The target is an HTH HARE-type domain-containing protein from Pirellulaceae. Its site comprises one face of a helix near the N-terminus, the end of another helix and neighboring loops, and it mixes acidic, basic and nonpolar side chains. The binder is an antibody Fv, numbered sequentially along each chain. Binder residues are marked heavy or light, and the residues they touch are the target's.

Target sequence: MARESIADVVVTVLEANKAPMTAKEIYDSINSKQLYEFKAKDPFAILRAQLNKHCVENQSKAASPRKLFTKSGDKYGLC

Starting design: VH: EVQLQQSGAELVRAGSSVKMSCKASGYTFTNYDMNWVKQRPGQGLEWIGYINAYDGDTKYNEKFKGKTTLTVDKSSSTAYMQLRSLTSEDSAVYFCARTIVLSSYIRFFYWGQGTTLTVSS VL: DISMTQGTSSLSARLGDRVTISCRASQDIGKNLNWYQQKPDGTVSLLIYYATNSLSGVPSRFSGSGSGTDYSLTISTLEQEDIATYFCQQGYSDPATFGGGTKLEIK

The predicted pose of the binder on its target:
Amino acid sequence: MARESIADVVVTVLEANKAPMTAKEIYDSINSKQLYEFKAKDPFAILRAQLNKHCVENQSKAASPRKLFTKSGDKYGLC
Amino acid sequence: EVQLQQSGAELVRAGSSVKMSCKASGYTFTNYDMNWVKQRPGQGLEWIGYINAYDGDTKYNEKFKGKTTLTVDKSSSTAYMQLRSLTSEDSAVYFCARTIVLSSYIRFFYWGQGTTLTVSS
Amino acid sequence: DISMTQGTSSLSARLGDRVTISCRASQDIGKNLNWYQQKPDGTVSLLIYYATNSLSGVPSRFSGSGSGTDYSLTISTLEQEDIATYFCQQGYSDPATFGGGTKLEIK
Repeated sequence: MARESIADVVVTVLEANKAPMTAKEIYDSINSKQLYEFKAKDPFAILRAQLNKHCVENQSKAASPRKLFTKSGDKYGLC
Repeated sequence: EVQLQQSGAELVRAGSSVKMSCKASGYTFTNYDMNWVKQRPGQGLEWIGYINAYDGDTKYNEKFKGKTTLTVDKSSSTAYMQLRSLTSEDSAVYFCARTIVLSSYIRFFYWGQGTTLTVSS
Repeated sequence: DISMTQGTSSLSARLGDRVTISCRASQDIGKNLNWYQQKPDGTVSLLIYYATNSLSGVPSRFSGSGSGTDYSLTISTLEQEDIATYFCQQGYSDPATFGGGTKLEIK
């Protein structure tokens, strides 16, 4: 069975929180709620990359067409 | 704020068809799947299926294949469910509920208020 | 399909009582168990996801527990506004399935 992607887990955290969160707050929530098992050497960097990849403000060629997040200051919310 | 506003109650004759709507607001409609759930009086809830709001791809619970057709109108951020060949067994409250696209695990964080369907003979 | 069984369809308790509602899955669902509240006016809301995690704004008197096949929702101190029907739902595999519901009434 396929696991949820990191982006999908972030959506779950933001839906449950009902308010924007910093990348750190999202990371801490994922771990405390056991929503994803990170296997990377630097899990927080992987999380930040996923947040930025799916962020509507990201205009780079590497950005995902799946725009899930918007960023204001250091906080991410759902779009 | 995420809102799912469903169309009003329906009273229809057996043998006919009905189409009900679920209008979404407060989020990017095409990023999420729209699910539909049936609740018969005094009974539990049954998942009917979902539609991907971006490309219109659908998945149905086998129990509801042939009975239901799910569609979306991206321009109005509205999902539709059509039920055909209505019988008294279709009398129920029908909910729409949002899920994230391509999630392996199903959780319904947001629900519409429900549409009551009464099928008369 | 994974069947979900709530052993009690109706339950009466007094204000202030500790109430526990049980739910059993026909197979291990890996804590992919959600709890919903349906108020008397018919509105449905998610209370608990992944067996134990409360949504923001859910009163702290609600808690979820369990693993494997056996799960519970507990209301530590029953309040008037808790009159509702409670459904469990597995999100582990297609099709998503719900328990039959437990209607909670106050004596």

Nothing here is measured: every structure and every effect on binding is a prediction. Each mutant is compared with the baseline, the best design up to that point.

## Heavy 100 and 104

In CDR-H3, heavy Ile100 rests on Asp8 and Val11, while heavy Ser104 grazes Ala2, Arg3 and Glu4. What do Ile100→Ser and Ser104→Arg do?

The predicted effect is positive, and the mutant becomes the baseline. Ser100 only brushes Asp8, Arg104 lies against Ala2, and heavy Leu102 now reaches Asp8. A smaller residue at 100 may let the loop settle, though either edit could be responsible.

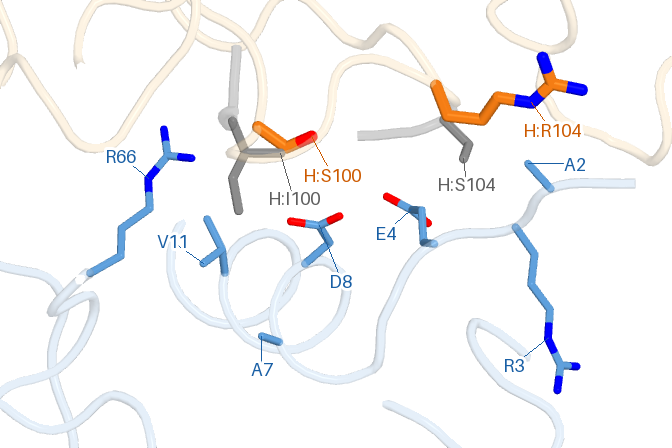
Heavy Ile100→Ser and Ser104→Arg near Ala2, Glu4, Asp8 and Val11, with old side chains gray, new ones orange and target residues blue. Only one of the repeated predictions is pictured each time, with dashes for its possible hydrogen bonds; the description keeps to bonds found in a majority of the models.

## Heavy 105 and 109

Heavy Tyr105 hydrogen-bonds to the Ala2 backbone and touches Glu4; heavy Phe109 covers Thr12, Glu15 and Ala16. How do Tyr105→Lys and Phe109→Tyr fare?

The mutant ranks far lower and cannot be placed reliably on the target. The added hydroxyl at 109 might crowd the helix, but the edits cannot be separated.

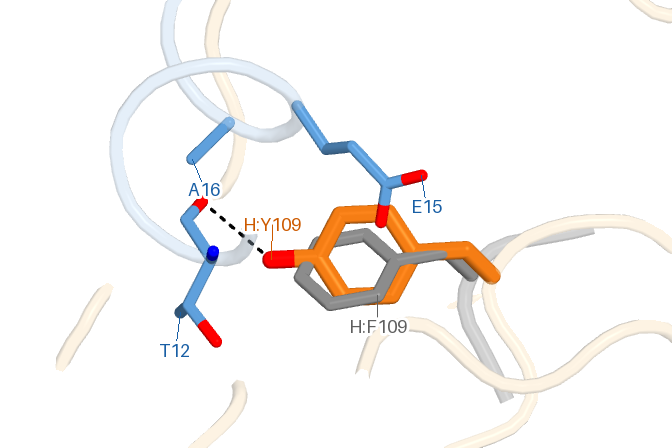
Heavy Phe109→Tyr beside Thr12, Glu15 and Ala16.

## Light 55 and 56

In CDR-L2, light Leu55 touches Ala16. Light Ser56 forms a backbone-to-backbone hydrogen bond with Ala16 and meets Asn17 and Lys18. What follows from Leu55→Tyr and Ser56→Leu?

They are predicted to diminish binding sharply, and no dependable complex emerges. Added bulk may disturb the close backbone approach at the helix end.

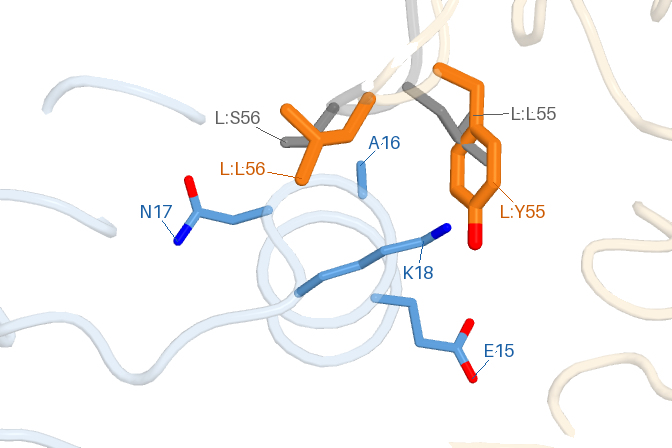
Light Leu55→Tyr and Ser56→Leu near Ala16, Asn17 and Lys18.

## Heavy 100 and light 50

Heavy Ser100 skims Asp8, and light Tyr50 leans on Leu35. What happens with heavy Ser100→Pro and light Tyr50→Pro?

The pair is computed to be highly unfavorable, leaving the binding geometry uncertain. Proline restricts the backbone and removes its amide hydrogen, so either loop could be distorted.

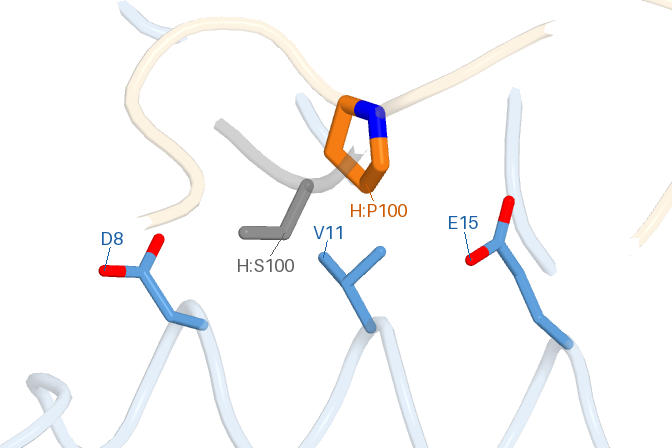
Heavy Ser100→Pro near Asp8, Val11 and Glu15.

## Lysine at light 56

Light Ser56 still bonds to the Ala16 backbone beside Asn17 and Lys18. What does Ser56→Lys do alone?

This mutant ranks higher and is carried forward. Lys56 keeps the Ala16 bond and the Asn17 contact, and its backbone hydrogen-bonds to Lys18. Heavy Val101 gains a backbone bond to Asp8 and light Tyr92 meets Met1, while heavy Phe109 leaves Ala16. The lysine forms no salt bridge, so a small shift in seating may explain the gain.

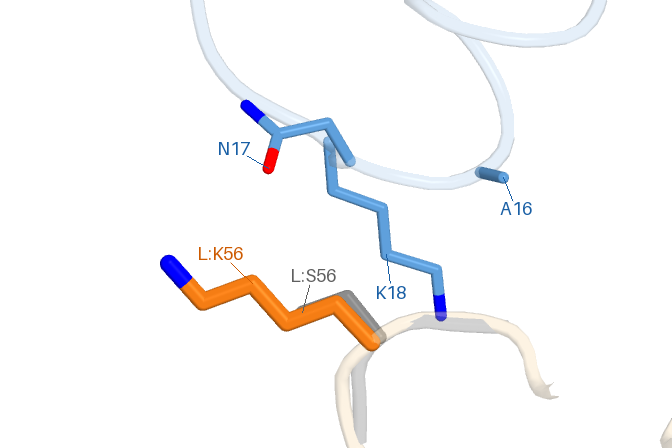
Light Ser56→Lys beside Ala16, Asn17 and Lys18.

## Arginine at light 56

Given light Lys56's contacts with Ala16, Asn17 and Lys18, does Lys56→Arg make a difference?

The predicted effect is neutral, so lysine stays. Arg56 adds hydrogen bonds to Asn17, but the Lys18 bond and heavy Val101's bond to Asp8 disappear. Gains and losses plausibly cancel.

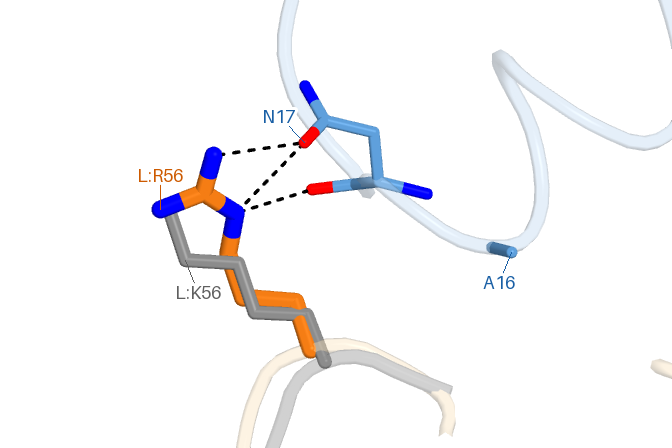
Light Lys56→Arg beside Ala16 and Asn17.

## Heavy 101 and 105

Heavy Val101 bonds to Asp8 through its backbone and sits against Arg66 and Leu68; heavy Tyr105 touches Ala2. What comes of Val101→Ser and Tyr105→Ser?

The mutant is predicted to bind more tightly and becomes the baseline. Ser101 rests on Asp8, while Ser105 has no lasting contact. Heavy Ser100 now hydrogen-bonds to Thr12, the heavy Asn31 backbone bonds to Arg66, and heavy Tyr32 reaches Leu68. Several contacts with Ala2 and Glu4 fade. A slimmer CDR-H3 may let CDR-H1 move closer.

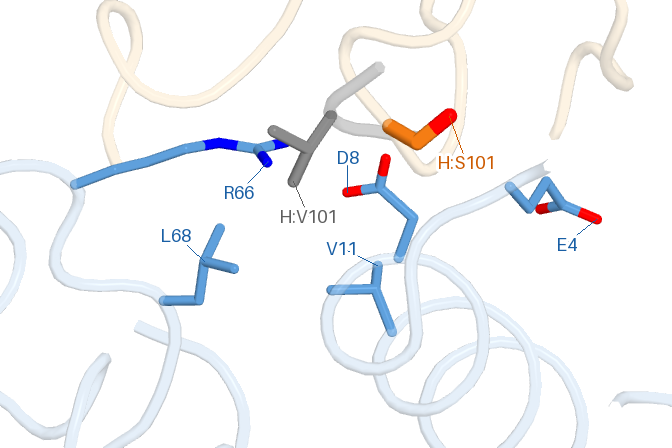
Heavy Val101→Ser among Asp8, Val11, Arg66 and Leu68.

## Heavy 27

Heavy Tyr27, in CDR-H1, only just reaches Cys79. How does Tyr27→Lys compare?

It ranks lower. Lys27 makes a salt bridge with Glu15 and touches Leu78, but heavy Tyr32 loses Leu68 and light Ser93 loses Met1. The aromatic ring may support the shape of CDR-H1, which an exposed ion pair would not make up for.

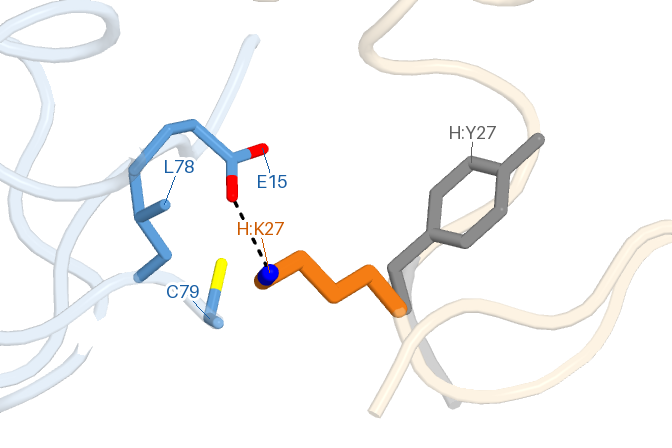
Heavy Tyr27→Lys near Glu15, Leu78 and Cys79.

## Heavy 28 and 100

Heavy Thr28 hydrogen-bonds to the Cys79 backbone; heavy Ser100 touches Val11 and bonds to Thr12. What is the effect of Thr28→Ile and Ser100→Ile?

The predicted effect is strongly negative. Ile28 contacts Cys79 and Ile100 contacts Val11 and Leu68, but those hydrogen bonds vanish, as does heavy Asn31's bond to Arg66. Heavy Tyr32 leaves Val11 and Leu68, suggesting that Ile100 takes its space. A new bond from heavy Ser105 to Glu4 does not compensate.

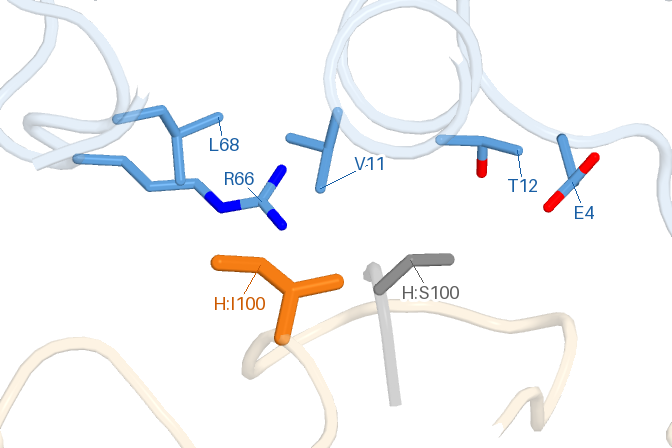
Heavy Ser100→Ile among Val11, Thr12, Arg66 and Leu68.

## Light 53 and 56

Light Asn53 lies against Lys33, and light Lys56 holds Ala16, Asn17 and Lys18. Where do Asn53→Ile and Lys56→Ser lead?

The mutant is predicted to bind more weakly. Ile53 touches both Lys33 and Leu35, and Ser56 keeps the backbone bonds, so the contacts offer little explanation. Undoing the earlier lysine edit is a likely contributor.

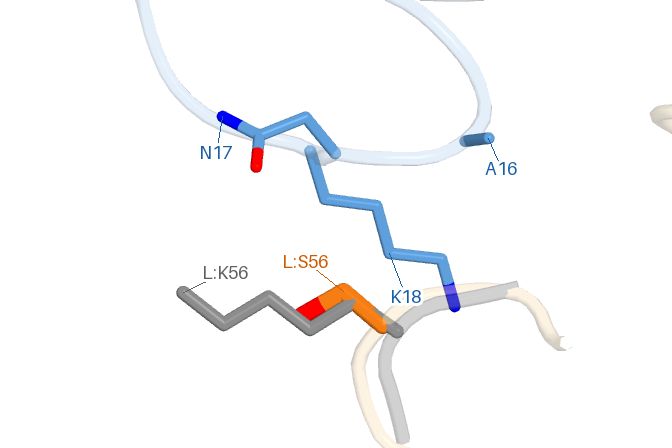
Light Lys56→Ser beside Ala16, Asn17 and Lys18.

## Heavy 100 and 101

Heavy Ser100 meets Val11 and Thr12, and heavy Ser101 meets Asp8. What about Ser100→Tyr with Ser101→Tyr?

This is computed to be very unfavorable. Tyr100 covers Val11 and Leu68 without bonding to Thr12, and Tyr101 trades Asp8 for Arg66. Heavy Tyr32 again loses Val11 and Leu68, and heavy Asn31 loses Leu68. Bulk here appears to displace CDR-H1.

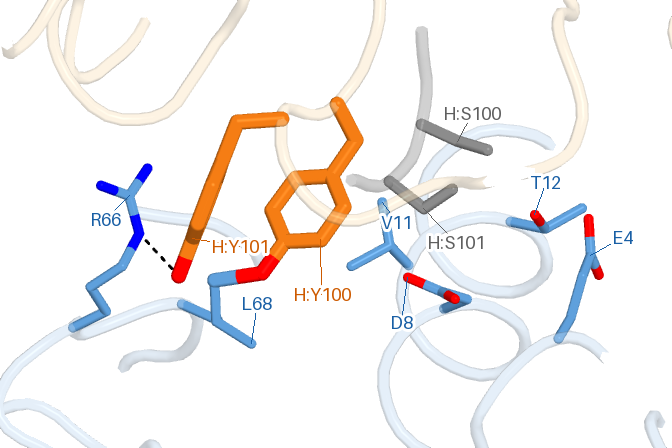
Heavy Ser100→Tyr and Ser101→Tyr near Asp8, Val11, Thr12, Arg66 and Leu68.

## Heavy 109

Heavy Phe109 lies across Thr12 and Glu15. How does Phe109→Asn fare by itself?

It is predicted to diminish binding greatly. Asn109 hydrogen-bonds to Glu15, but the ring's packing is gone, heavy Arg107 stops resting on Thr12, and heavy Tyr32 leaves Leu68. A small amide probably cannot replace a broad nonpolar surface against the helix.

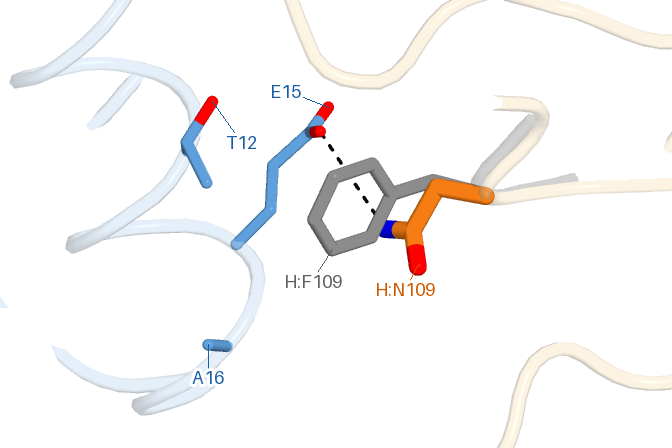
Heavy Phe109→Asn beside Thr12, Glu15 and Ala16.

## Heavy 31 and 109

Heavy Asn31 hydrogen-bonds with Arg66 and the Lys67 backbone and touches Leu68; heavy Phe109 covers Thr12 and Glu15. What do Asn31→Tyr and Phe109→Asp bring?

The mutant ranks far lower, with no trustworthy placement. Aspartate removes a ring already seen to matter and might repel Glu15. Tyrosine's share of the loss is unknown.

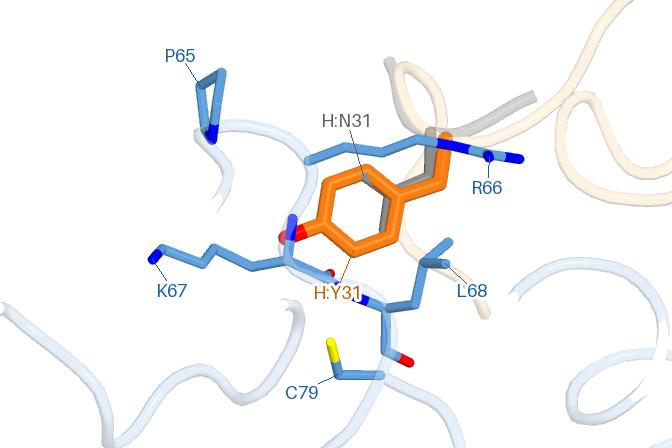
Heavy Asn31→Tyr near Arg66, Lys67 and Leu68, with the mutant laid onto the baseline's pose.

## Light 49 and 56

Light Tyr49, a framework residue, spans Thr12, Ala16 and Leu35, while light Lys56 bonds to Ala16 and Lys18. What results from Tyr49→Arg and Lys56→Trp?

The predicted effect is heavily negative, and the complex is left unresolved. Arginine may suit that largely nonpolar patch poorly, or tryptophan may crowd the helix end.

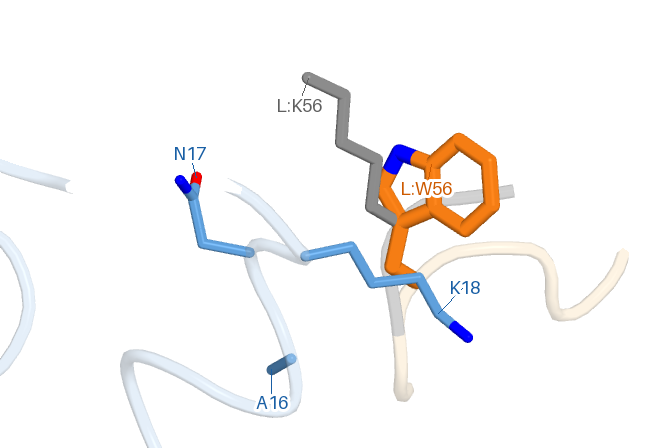
Light Lys56→Trp beside Ala16, Asn17 and Lys18.

## Heavy 31 and light 49

Heavy Asn31 engages Arg66, Lys67 and Leu68, and light Tyr49 covers Thr12, Ala16 and Leu35. How do heavy Asn31→His and light Tyr49→Glu perform?

The mutant is predicted to bind far more weakly, in no well-defined orientation. Glutamate could be costly to bury, and histidine could upset the loop's hydrogen bonds; neither is tested alone.

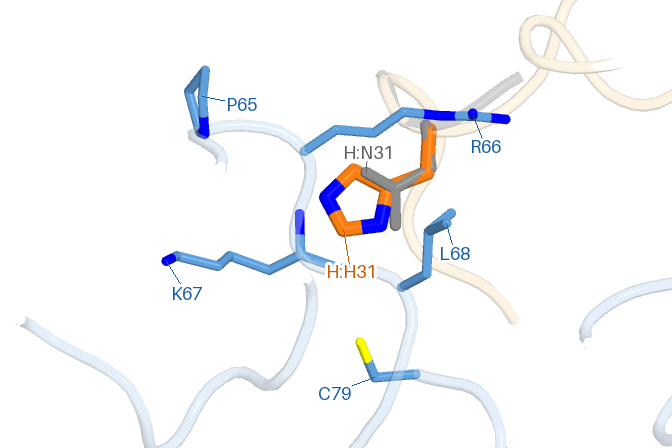
Heavy Asn31→His near Arg66, Lys67 and Leu68, with the mutant superimposed on the baseline's pose.

## Heavy 33 and light 92

Heavy Asp33 has no persistent target contact, and light Tyr92, in CDR-L3, touches Met1. What changes with heavy Asp33→Gly and light Tyr92→Ala?

The pair is predicted to boost binding, giving a new baseline. Neither new residue holds the target steadily, but the heavy Ser100 backbone gains a hydrogen bond to Arg66. The benefit is probably indirect, perhaps from extra room for CDR-H3.

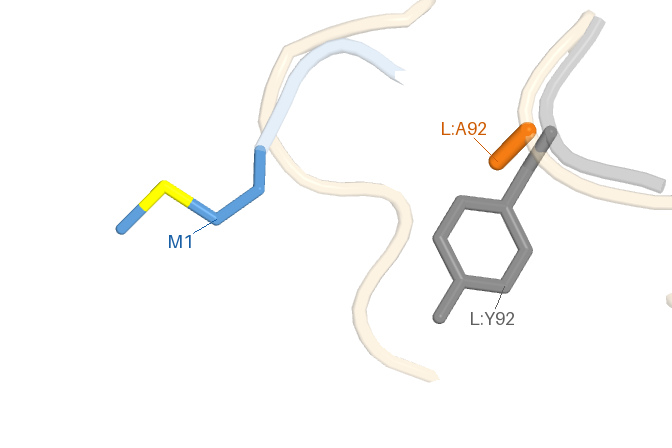
Light Tyr92→Ala near Met1.

## Heavy 27 and 28

Heavy Tyr27 grazes Cys79, and heavy Thr28 grazes Lys67 and Cys79. What do Tyr27→Gln and Thr28→Tyr do?

The mutant ranks far lower. Gln27 makes no stable contact, and Tyr28 rests on Cys79. Heavy Phe109 regains Ala16, but heavy Tyr32 leaves Val11, and the bonds from heavy Ser100 to Arg66 and heavy Tyr110 to Glu15 break. This fits a supporting role for Tyr27, though Tyr28 may contribute.

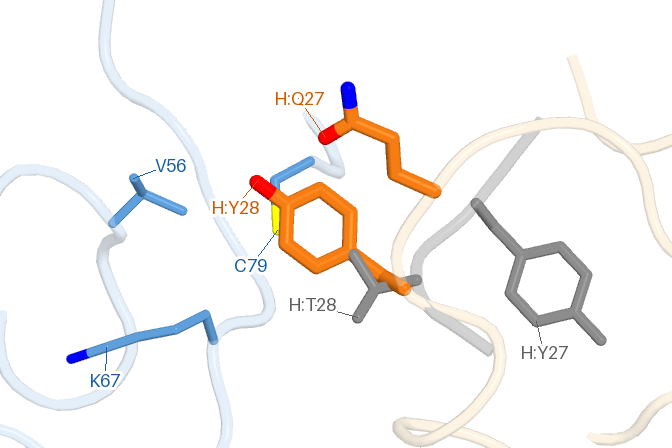
Heavy Tyr27→Gln and Thr28→Tyr near Val56, Lys67 and Cys79.

## What the target wants

The best design carries heavy Asp33→Gly, Ile100→Ser, Val101→Ser, Ser104→Arg and Tyr105→Ser, with light Ser56→Lys and Tyr92→Ala. It ranks far higher than the start, and its interface is predicted with confidence.

Final design: VH: EVQLQQSGAELVRAGSSVKMSCKASGYTFTNYGMNWVKQRPGQGLEWIGYINAYDGDTKYNEKFKGKTTLTVDKSSSTAYMQLRSLTSEDSAVYFCARTSSLSRSIRFFYWGQGTTLTVSS VL: DISMTQGTSSLSARLGDRVTISCRASQDIGKNLNWYQQKPDGTVSLLIYYATNSLKGVPSRFSGSGSGTDYSLTISTLEQEDIATYFCQQGASDPATFGGGTKLEIK

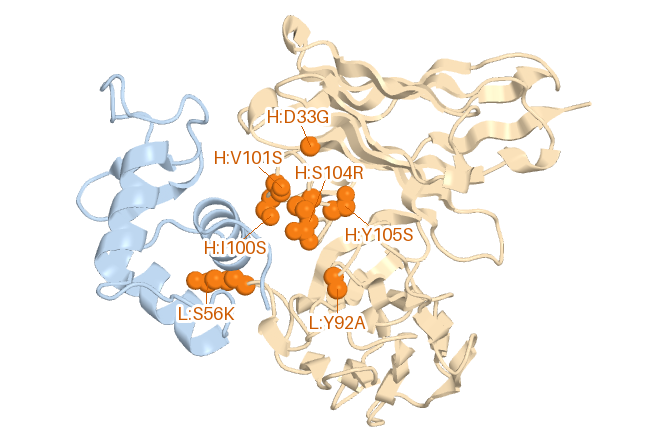
The whole final complex, with the target pale blue, the binder pale orange and side chains that differ from the start as orange spheres.

The predictions favor small polar side chains at heavy 100 and 101, where serines bond to Thr12 and Asp8 and seem to leave room for heavy Asn31 and Tyr32 against the Arg66–Leu68 loop. They favor aromatic cover on the helix from heavy Phe109, the clearest single requirement, alongside heavy Tyr110 and light Tyr49. Heavy Arg98 and Arg107 pair with Glu15 and Glu4, although neither is varied. On the light side, Tyr50 and Asn53 meet the Lys33–Leu35 stretch, Leu55 covers Ala16, and lysine or arginine suits position 56, whose backbone bonds to Ala16.

The predictions disfavor replacing heavy Phe109 with a small polar residue or heavy Tyr27 with lysine. Paired edits also caution against bulk at heavy 100 and 101, charge at light 49, large nonpolar residues at light 56, prolines in the contact loops and rings at heavy 31. A new hydrogen bond or salt bridge is not expected to help if it costs the surrounding packing.